# Mutating a minibinder against a ketosteroid isomerase-related protein

The target is a ketosteroid isomerase-related protein from Actinomycetes.

Target sequence: MIRTSAATVHTYLTIVGTPGSDEDDLRGVLAPDVVYIEHPSPMSPHGRTHGREEMVAGFLAGKDLLKDQHVEVLQLVVDGDRVAAQSTWTGVVVHDVGALRAGTRLTAHMAGFFTVRDGLVTRHETYDCYEPFPLAPPRAS

Starting binder sequence: GDDDDDDDDDFASAYFGELFASILAFLRKLLRKLKDGDDDDDEDPLTEKDLRGFYAAVLFFLLFYADLDEEDREETDEIISELLKRVKKYYANR

Predicted complex (target, then binder):
């Protein structure tokens, strides 16, 4: 049975916070020719466009940089194969990344626009609104 | 055409730039710590925290490499490549 567009998008959005999830889980909801479009934000000032393999690489890097990742899907608006999603993402920094200290909680409010075909995401376009997070001041020496 | 992509001054670019600069500063400090063993008595040992910070920096650049211009990409690649060599040498000599 092919899952609905809403179910596909909900699964895709929540994989990152699902305990034990791996790249096969992510690949299972992505079309081979998926296009990911990220609009500019403080974490990506020029935005970016990715295919499937870059999406998988980002997922894996994120699992090593962050713990306790969670996505809460607040609402989905569905029109056939098109889905709009309002969600929040949170995660906790595991290791210092320059001035971004371990233990810092990151929060993003996300508006996502999706196309789904045959239970697979073929397009994910996102506007990610990060809440401010502190950067430590430069240390002496 | 009045938006010609010379918006280096916007607040989003400034914030990312601050984080990026802090990561480069960390990497350069680590590189200086591992210079070719000229004075062993004054050098702090390479710590687990140093290695985890280096790993996290590599992952950060994997995620955000496309947000760097070509010159910054080249500098980042050179610094990380040199650090990999020095870390390997550090442990081979211990």
């Amino acid at each position: 049975m092919i899952r609905t567009s809403a179910a596909t998008v909900h699964t895709y959005l929540t994989i990152v916070g699902t305990p034990g999830s791996d790249e096969d889980d992510l690949r299972g909801v992505l079309a081979p020719d998926v296009v990911y479009i990220e609009h500019p934000s403080p974490m990506s000032p020029h935005g970016r466009t990715h295919g499937r393999e870059e999406m998988v690489a980002g997922f894996l890097a994120g699992k090593d940089l962050l713990k306790d990742q969670h996505v809460e899907v607040l609402q989905l608006v569905v029109d056939g194969d098109r889905v709009a999603a309002q969600s929040t993402w949170t995660g906790v920094v595991v290791h210092d990344v320059g001035a971004l200290r371990a233990g810092t909680r990151l929060t993003a409010h996300m508006a996502g626009f999706f196309t789904v075909r045959d239970g697979l995401v073929t397009r994910h376009e996102t506007y990610d609104c990060y809440e401010p997070f502190p950067l430590a001041p430069p240390r002496a020496s | 055409g009045d938006d010609d992509d010379d918006d280096d001054d916007d607040f989003a670019s400034a914030y990312f730039g601050e984080l990026f600069a802090s990561i480069l500063a960390f990497l350069r400090k680590l590189l200086r710590k591992l210079k070719d063993g000229d004075d062993d008595d004054d050098e702090d040992p390479l710590t687990e925290k140093d290695l985890r910070g280096f790993y996290a920096a590599v992952l950060f650049f994997l995620l955000f490499y496309a947000d760097l211009d070509e010159e910054d990409r080249e500098e980042t690649d050179e610094i990380i490549s040199e650090l990999l060599k020095r870390v390997k040498k550090y442990y081979a000599n211990r």

All structures and binding effects described here are computed, not measured.

## A12Y+A66E

For this binder, A12Y+A66E is predicted to help binding. The binder's A12 only grazes target S41 and P42, whereas Y12 lies against P40, S41, P42 and P45, a proline-rich loop that suits an aromatic ring. On the binder's second helix, E66 adds a hydrogen bond to target H50. Either mutation could explain the gain, and both enter the parent sequence, the best design so far.

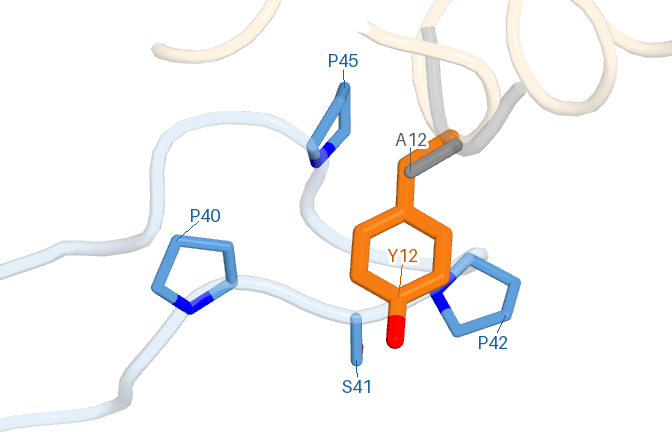
Binder mutation A12Y beside target P40, S41, P42 and P45, with the old side chain gray, the new one orange and target residues blue. Each close-up shows one of several predicted models, with close polar atoms joined by dashes; some don't hold up in repeat predictions, and the text doesn't count them.

## Y55H+F64W

The Y55H+F64W variant, modelled in complex with the target, is seemingly a weaker binder. The shorter H55 loses the tyrosine's hydrogen bond and most of its packing with target D64. The binder's W64 gains a hydrogen bond to the backbone of target M43 but leaves R48, apparently too little compensation. The parent sequence stays.

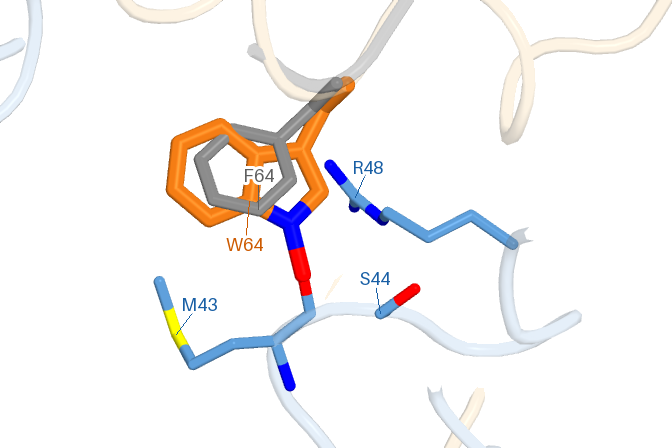
Binder mutation F64W with target M43, S44 and R48.

## E18F+R52T

Here E18F+R52T keeps predicted binding about steady. Binder position 18 still rests on target L135 and position 52 on target H95, despite very different side chains. The hydrophobic ring finds no new partner, and neither mutation is kept.

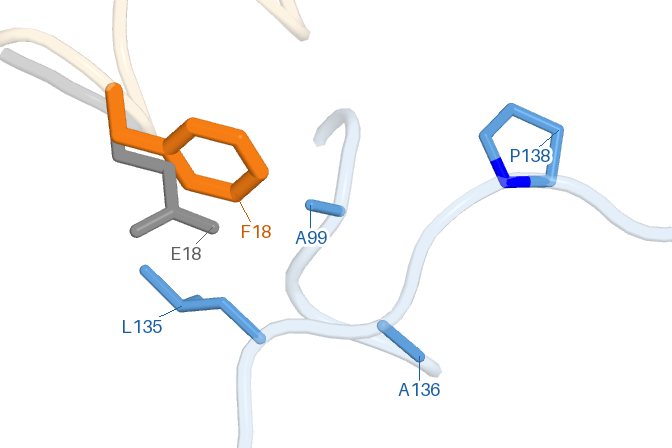
Binder mutation E18F with target A99, L135, A136 and P138.

## I23N+R52H+E66N

Change: I23N+R52H+E66N. Predicted effect on the binder's hold on the target: far looser. N23, in the binder's first helix, hydrogen-bonds to the backbone of target G98 but sets a polar amide against the hydrophobic V97. Binder H52 still meets target H95, while N66 loses the bond to target H50. The mismatch at V97 and the lost bond are both plausible costs, and the candidate is dropped.

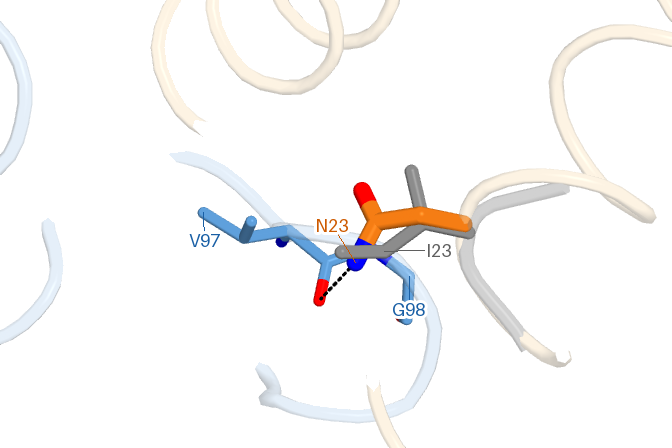
Binder mutation I23N with target V97 and G98.

## Y15M+R52K+L59I

For this binder, Y15M+R52K+L59I is expected to help binding. The binder's Y15 hydrogen-bonds to the backbone of target F133 and packs against F133 and L135. M15 gives up that bond and settles among P42, P132 and F133, where a flexible nonpolar chain may fit better. Binder K52 retains target H95, and I59 retains A61 and L65 while releasing D64. All three join the parent sequence, their separate effects unknown.

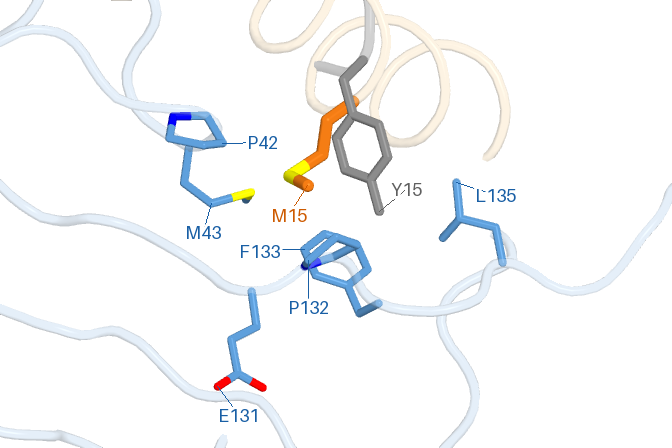
Binder mutation Y15M with target P42, M43, E131, P132, F133 and L135.

## S13P+K29Y

The S13P+K29Y variant, modelled with the target, is seemingly a stronger binder. In the loop before the binder's first helix, S13 has no lasting contact, but P13 nestles against target P42 and P45. Binder Y12 shifts from P42 toward P45, and F16 gains a backbone-to-backbone hydrogen bond with P42. Replacing binder K29 removes a positive charge near target R139, which the tyrosine hardly touches. Better packing and less repulsion may both contribute, and both mutations are carried forward.

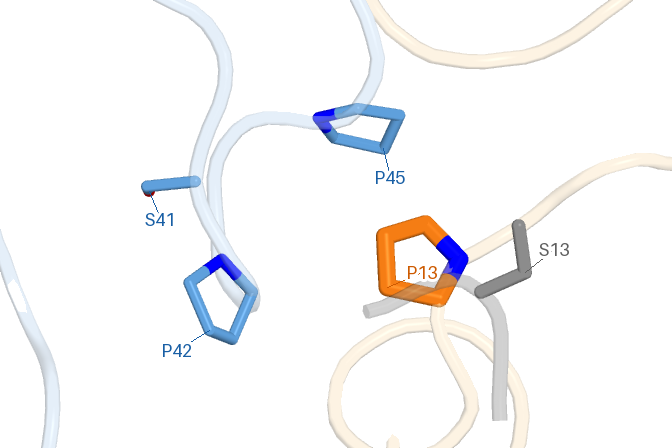
Binder mutation S13P with target S41, P42 and P45.

## Y12L+K49S+F60L

Here Y12L+K49S+F60L sharply lowers predicted binding. Binder L12 loses the tyrosine's contact with target P45, and S49 loses the lysine's salt bridge to target D96. Binder L60 keeps target V97 and adds L65. The lost ring contact and charge pair are likely costs, though the leucine at 60 may share the blame. The parent sequence is retained.

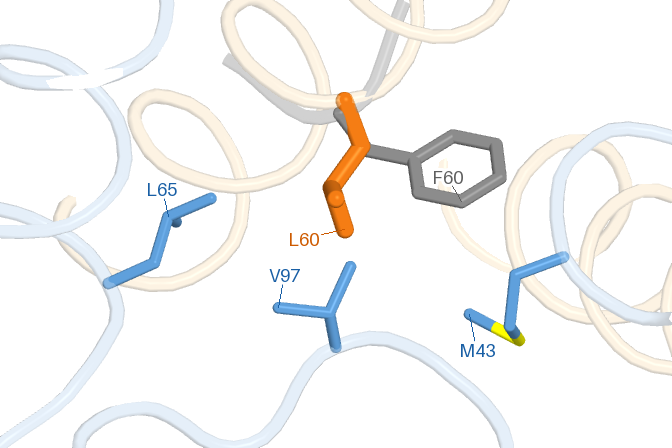
Binder mutation F60L with target M43, L65 and V97.

## D10A+F60L

Change: D10A+F60L. Predicted effect on the binder's hold: looser. Binder position 10 has no stable target contact either way, which directs suspicion to L60. It again touches target L65 and V97, but the first helix seems to resettle: binder F26 gains V97 and G98, while L19 trades F133 for M43 and S22 loses packing on G98. Neither mutation is kept.

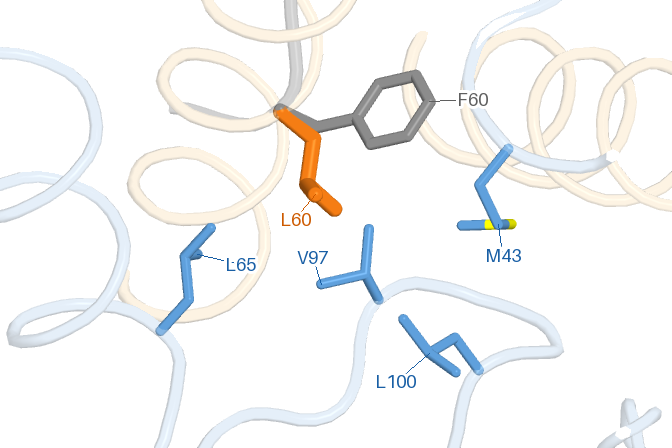
Binder mutation F60L with target M43, L65, V97 and L100.

## F16Y+S22R+I23T

For this binder, F16Y+S22R+I23T is predicted to hinder binding severely, and no reliable complex emerges. In the parent sequence, F16 packs against target M43 and P45, S22 fits against G98 and A99 with a hydrogen bond to the A99 backbone, and I23 covers V97. Arginine may be too large for the serine's place, and the other mutations add hydroxyls at nonpolar contacts. The candidate is set aside.

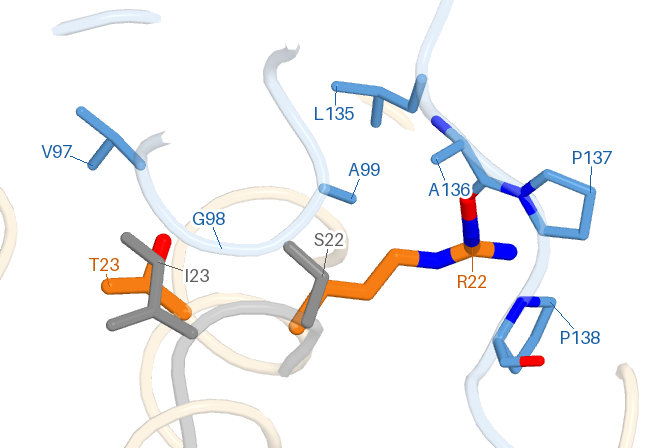
Binder mutations S22R and I23T with target V97, G98, A99 and L135 to P138.

## E18K+L19A+Y29M

The E18K+L19A+Y29M variant, as modelled, is seemingly a much weaker binder. The binder's L19 reaches target L100 and F133, whereas A19 meets only L135. Binder positions 18 and 29 are already marginal contacts, so the lost leucine packing is the likeliest cause, although the charge reversal at 18 could matter. The parent sequence stands.

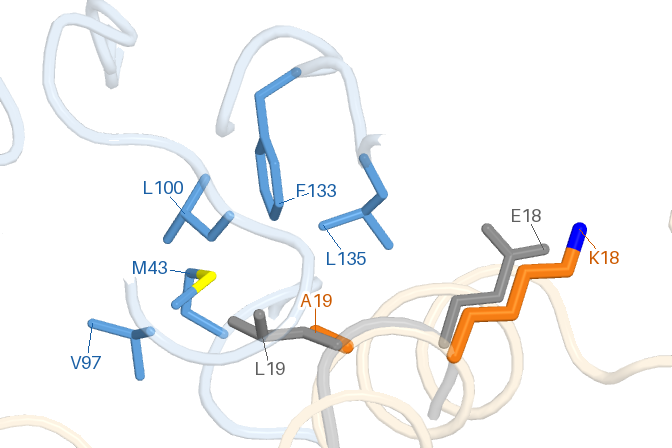
Binder mutations L19A and E18K with target M43, V97, L100, F133 and L135.

## G1S+F60L

Here G1S+F60L lowers predicted binding. The binder's first residue makes no lasting target contact, and L60 once more touches target L65 and V97. Binder Y12, P13 and F16 each lose some packing on the target's P42–P45 loop. A second decline beside a non-contacting mutation suggests that the bulk of F60 helps seat the binder, and the phenylalanine stays.

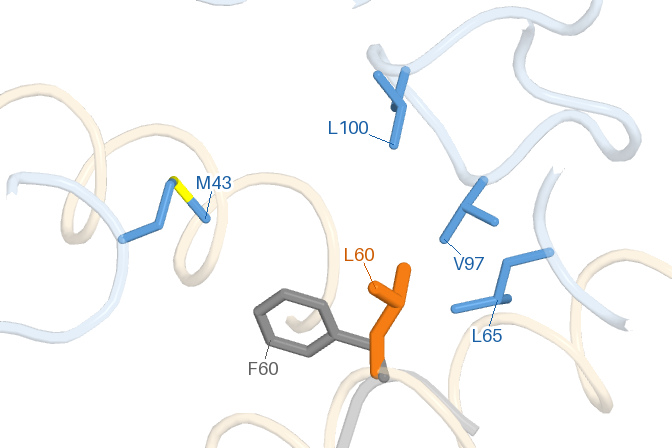
Binder mutation F60L with target M43, L65, V97 and L100.

## F11Q+S22R+D67Y

Change: F11Q+S22R+D67Y. Predicted effect on the binder's hold: far looser, with no dependable pose. Binder F11 only brushes target H46, but D67 packs against P45 and forms a salt bridge with R48, which tyrosine cannot reproduce. Arginine at binder position 22 may again crowd target G98 and A99. None of these is adopted.

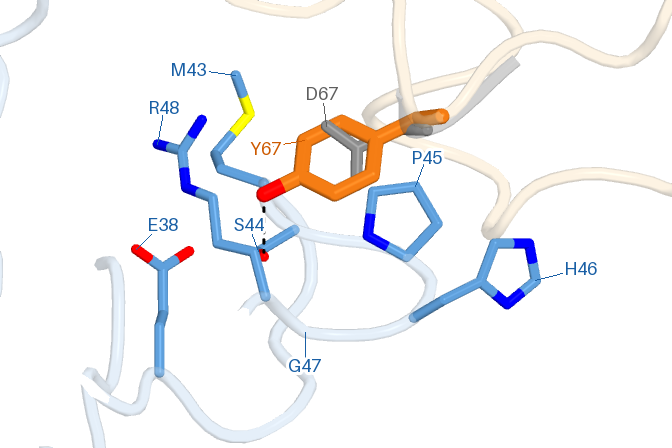
Binder mutation D67Y with target E38 and M43 to R48.

## L19E+S22D+D67A

For this binder, L19E+S22D+D67A is expected to hinder binding greatly, and the model cannot place it with confidence. In the parent's pose, E19 would bring a charge against target L100 and F133, and D22 another beside the A99 backbone. Binder A67 cannot pair with target R48. Any of these could be damaging, and the candidate is dropped.

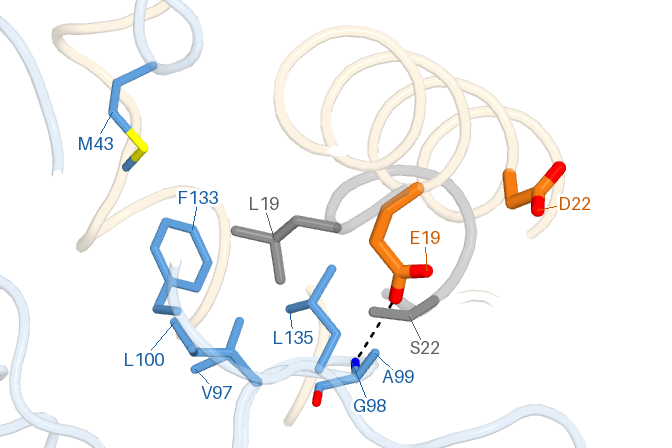
Binder mutations L19E and S22D with target M43, V97 to L100, F133 and L135.

## P13S+F64M+D67N

The P13S+F64M+D67N variant, modelled with the target, is seemingly a weaker binder. Binder S13 hydrogen-bonds to the backbone of target P42 but leaves P45, and M64 loses target M43. Binder N67 exchanges the R48 salt bridge for hydrogen bonds to target S44 and the backbone of H46 and G47. These bonds apparently do not repay the lost packing and charge pairing, so the parent sequence remains.

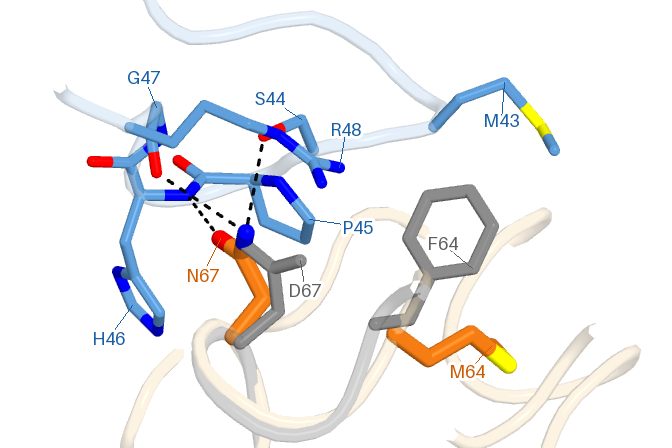
Binder mutations D67N and F64M with target M43 to R48.

## F26I+K49Q

Here F26I+K49Q greatly lowers predicted binding. Binder position 26 only skims target G98 with either side chain, while the neutral Q49 loses the salt bridge to target D96. As with K49S, this points toward the charge, though F26 might support the binder's fold in ways these contacts do not reveal. Neither mutation is kept.

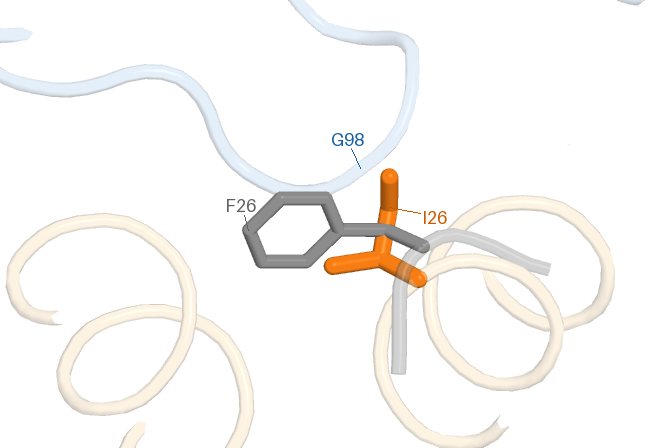
Binder mutation F26I with target G98.

## L19G+F26M+Y55K

Change: L19G+F26M+Y55K. Predicted effect on the binder's hold: far looser, with no trustworthy pose. Glycine removes the binder side chain that meets target L100 and F133, and may destabilize the first helix. Binder K55 could in principle pair with target D64 but lacks the tyrosine's ring, while M26 alters a peripheral contact. The candidate is discarded.

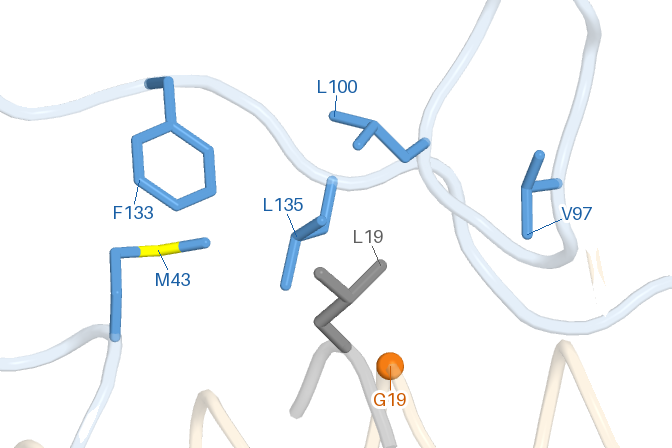
Binder mutation L19G with target M43, V97, L100, F133 and L135.

## L19K+G53R+E66L

For this binder, L19K+G53R+E66L is predicted to hinder binding severely, leaving its placement uncertain. Binder K19 would put a charge against hydrophobic target L100 and F133. R53 adds bulk where the binder's glycine just grazes target D96, and L66 cannot hydrogen-bond to target H50. The causes cannot be separated, and the parent sequence is unchanged.

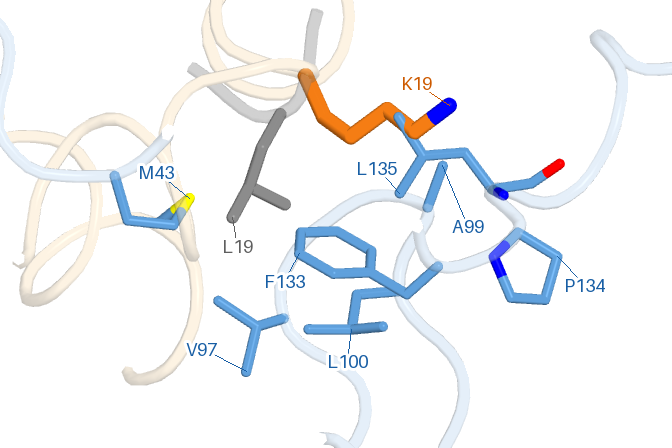
Binder mutation L19K, with the variant laid onto the parent's pose, beside target M43, V97, A99, L100 and F133 to L135.

## F16I+S22Y+I23S

The F16I+S22Y+I23S variant is seemingly a much weaker binder, with no convincing modelled complex. It removes the binder's ring from target M43 and P45, puts a large ring where serine fits against G98 and A99, and leaves a small polar residue facing V97. Crowding and lost packing probably combine, and the candidate is not retained.

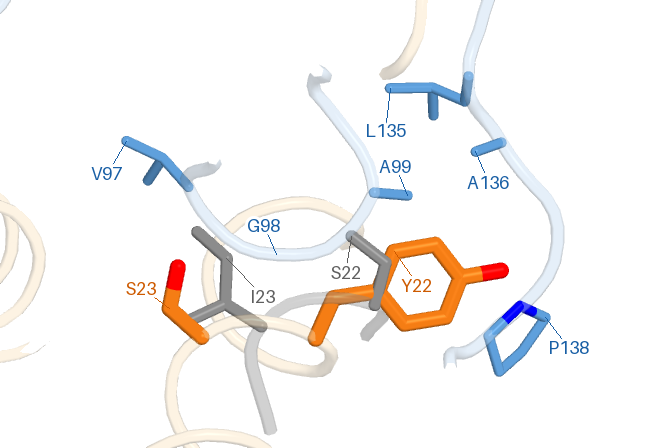
Binder mutations S22Y and I23S with target V97, G98, A99, L135, A136 and P138.

## What the target wants from a binder

The best design carries A12Y+S13P+Y15M+K29Y+R52K+L59I+A66E. It is predicted to bind far better than the starting sequence, with a confidently modelled interface.

Final binder sequence: GDDDDDDDDDFYPAMFGELFASILAFLRYLLRKLKDGDDDDDEDPLTEKDLKGFYAAVIFFLLFYEDLDEEDREETDEIISELLKRVKKYYANR

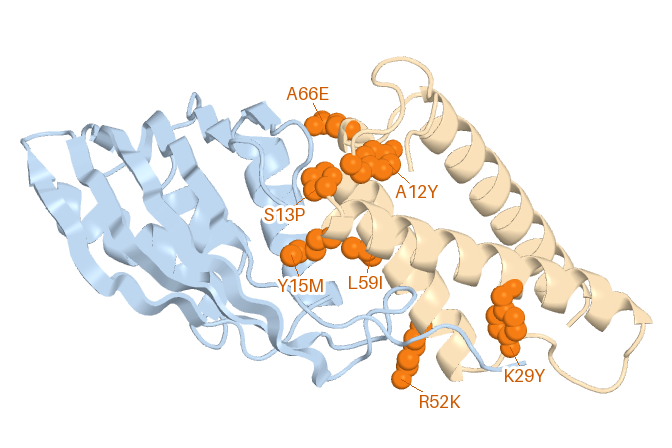
The final complex, with the target pale blue, the binder pale orange and side chains that differ from the start as orange spheres.

Because mutations arrive in groups, preferences at single positions are inferences. The predictions favor rings at binder positions 12, 13, 16 and 64 against the target's P42–P45 loop, with a flexible methionine at 15 between that loop and P132 and F133. They also favor hydrophobic side chains at binder 19 for target L100 and F133, at 23 and 60 for V97, and at 59 and 63 near A61. Position 22 appears to need a small residue such as serine, able to hydrogen-bond to the target's A99 backbone.

Around this packing, the favored polar pairs are binder K49 with target D96, binder Y55 with target D64, binder E66 with target H50, and binder D67 with target R48. Binder positions 18 and 52 appear more tolerant.

The predictions argue against shrinking or charging binder L19, enlarging S22, making I23 polar, replacing F60 with leucine, or neutralizing either salt bridge. A positive charge near target R139 may also be best avoided, and a new hydrogen bond is not expected to justify giving up good packing or a charge pair.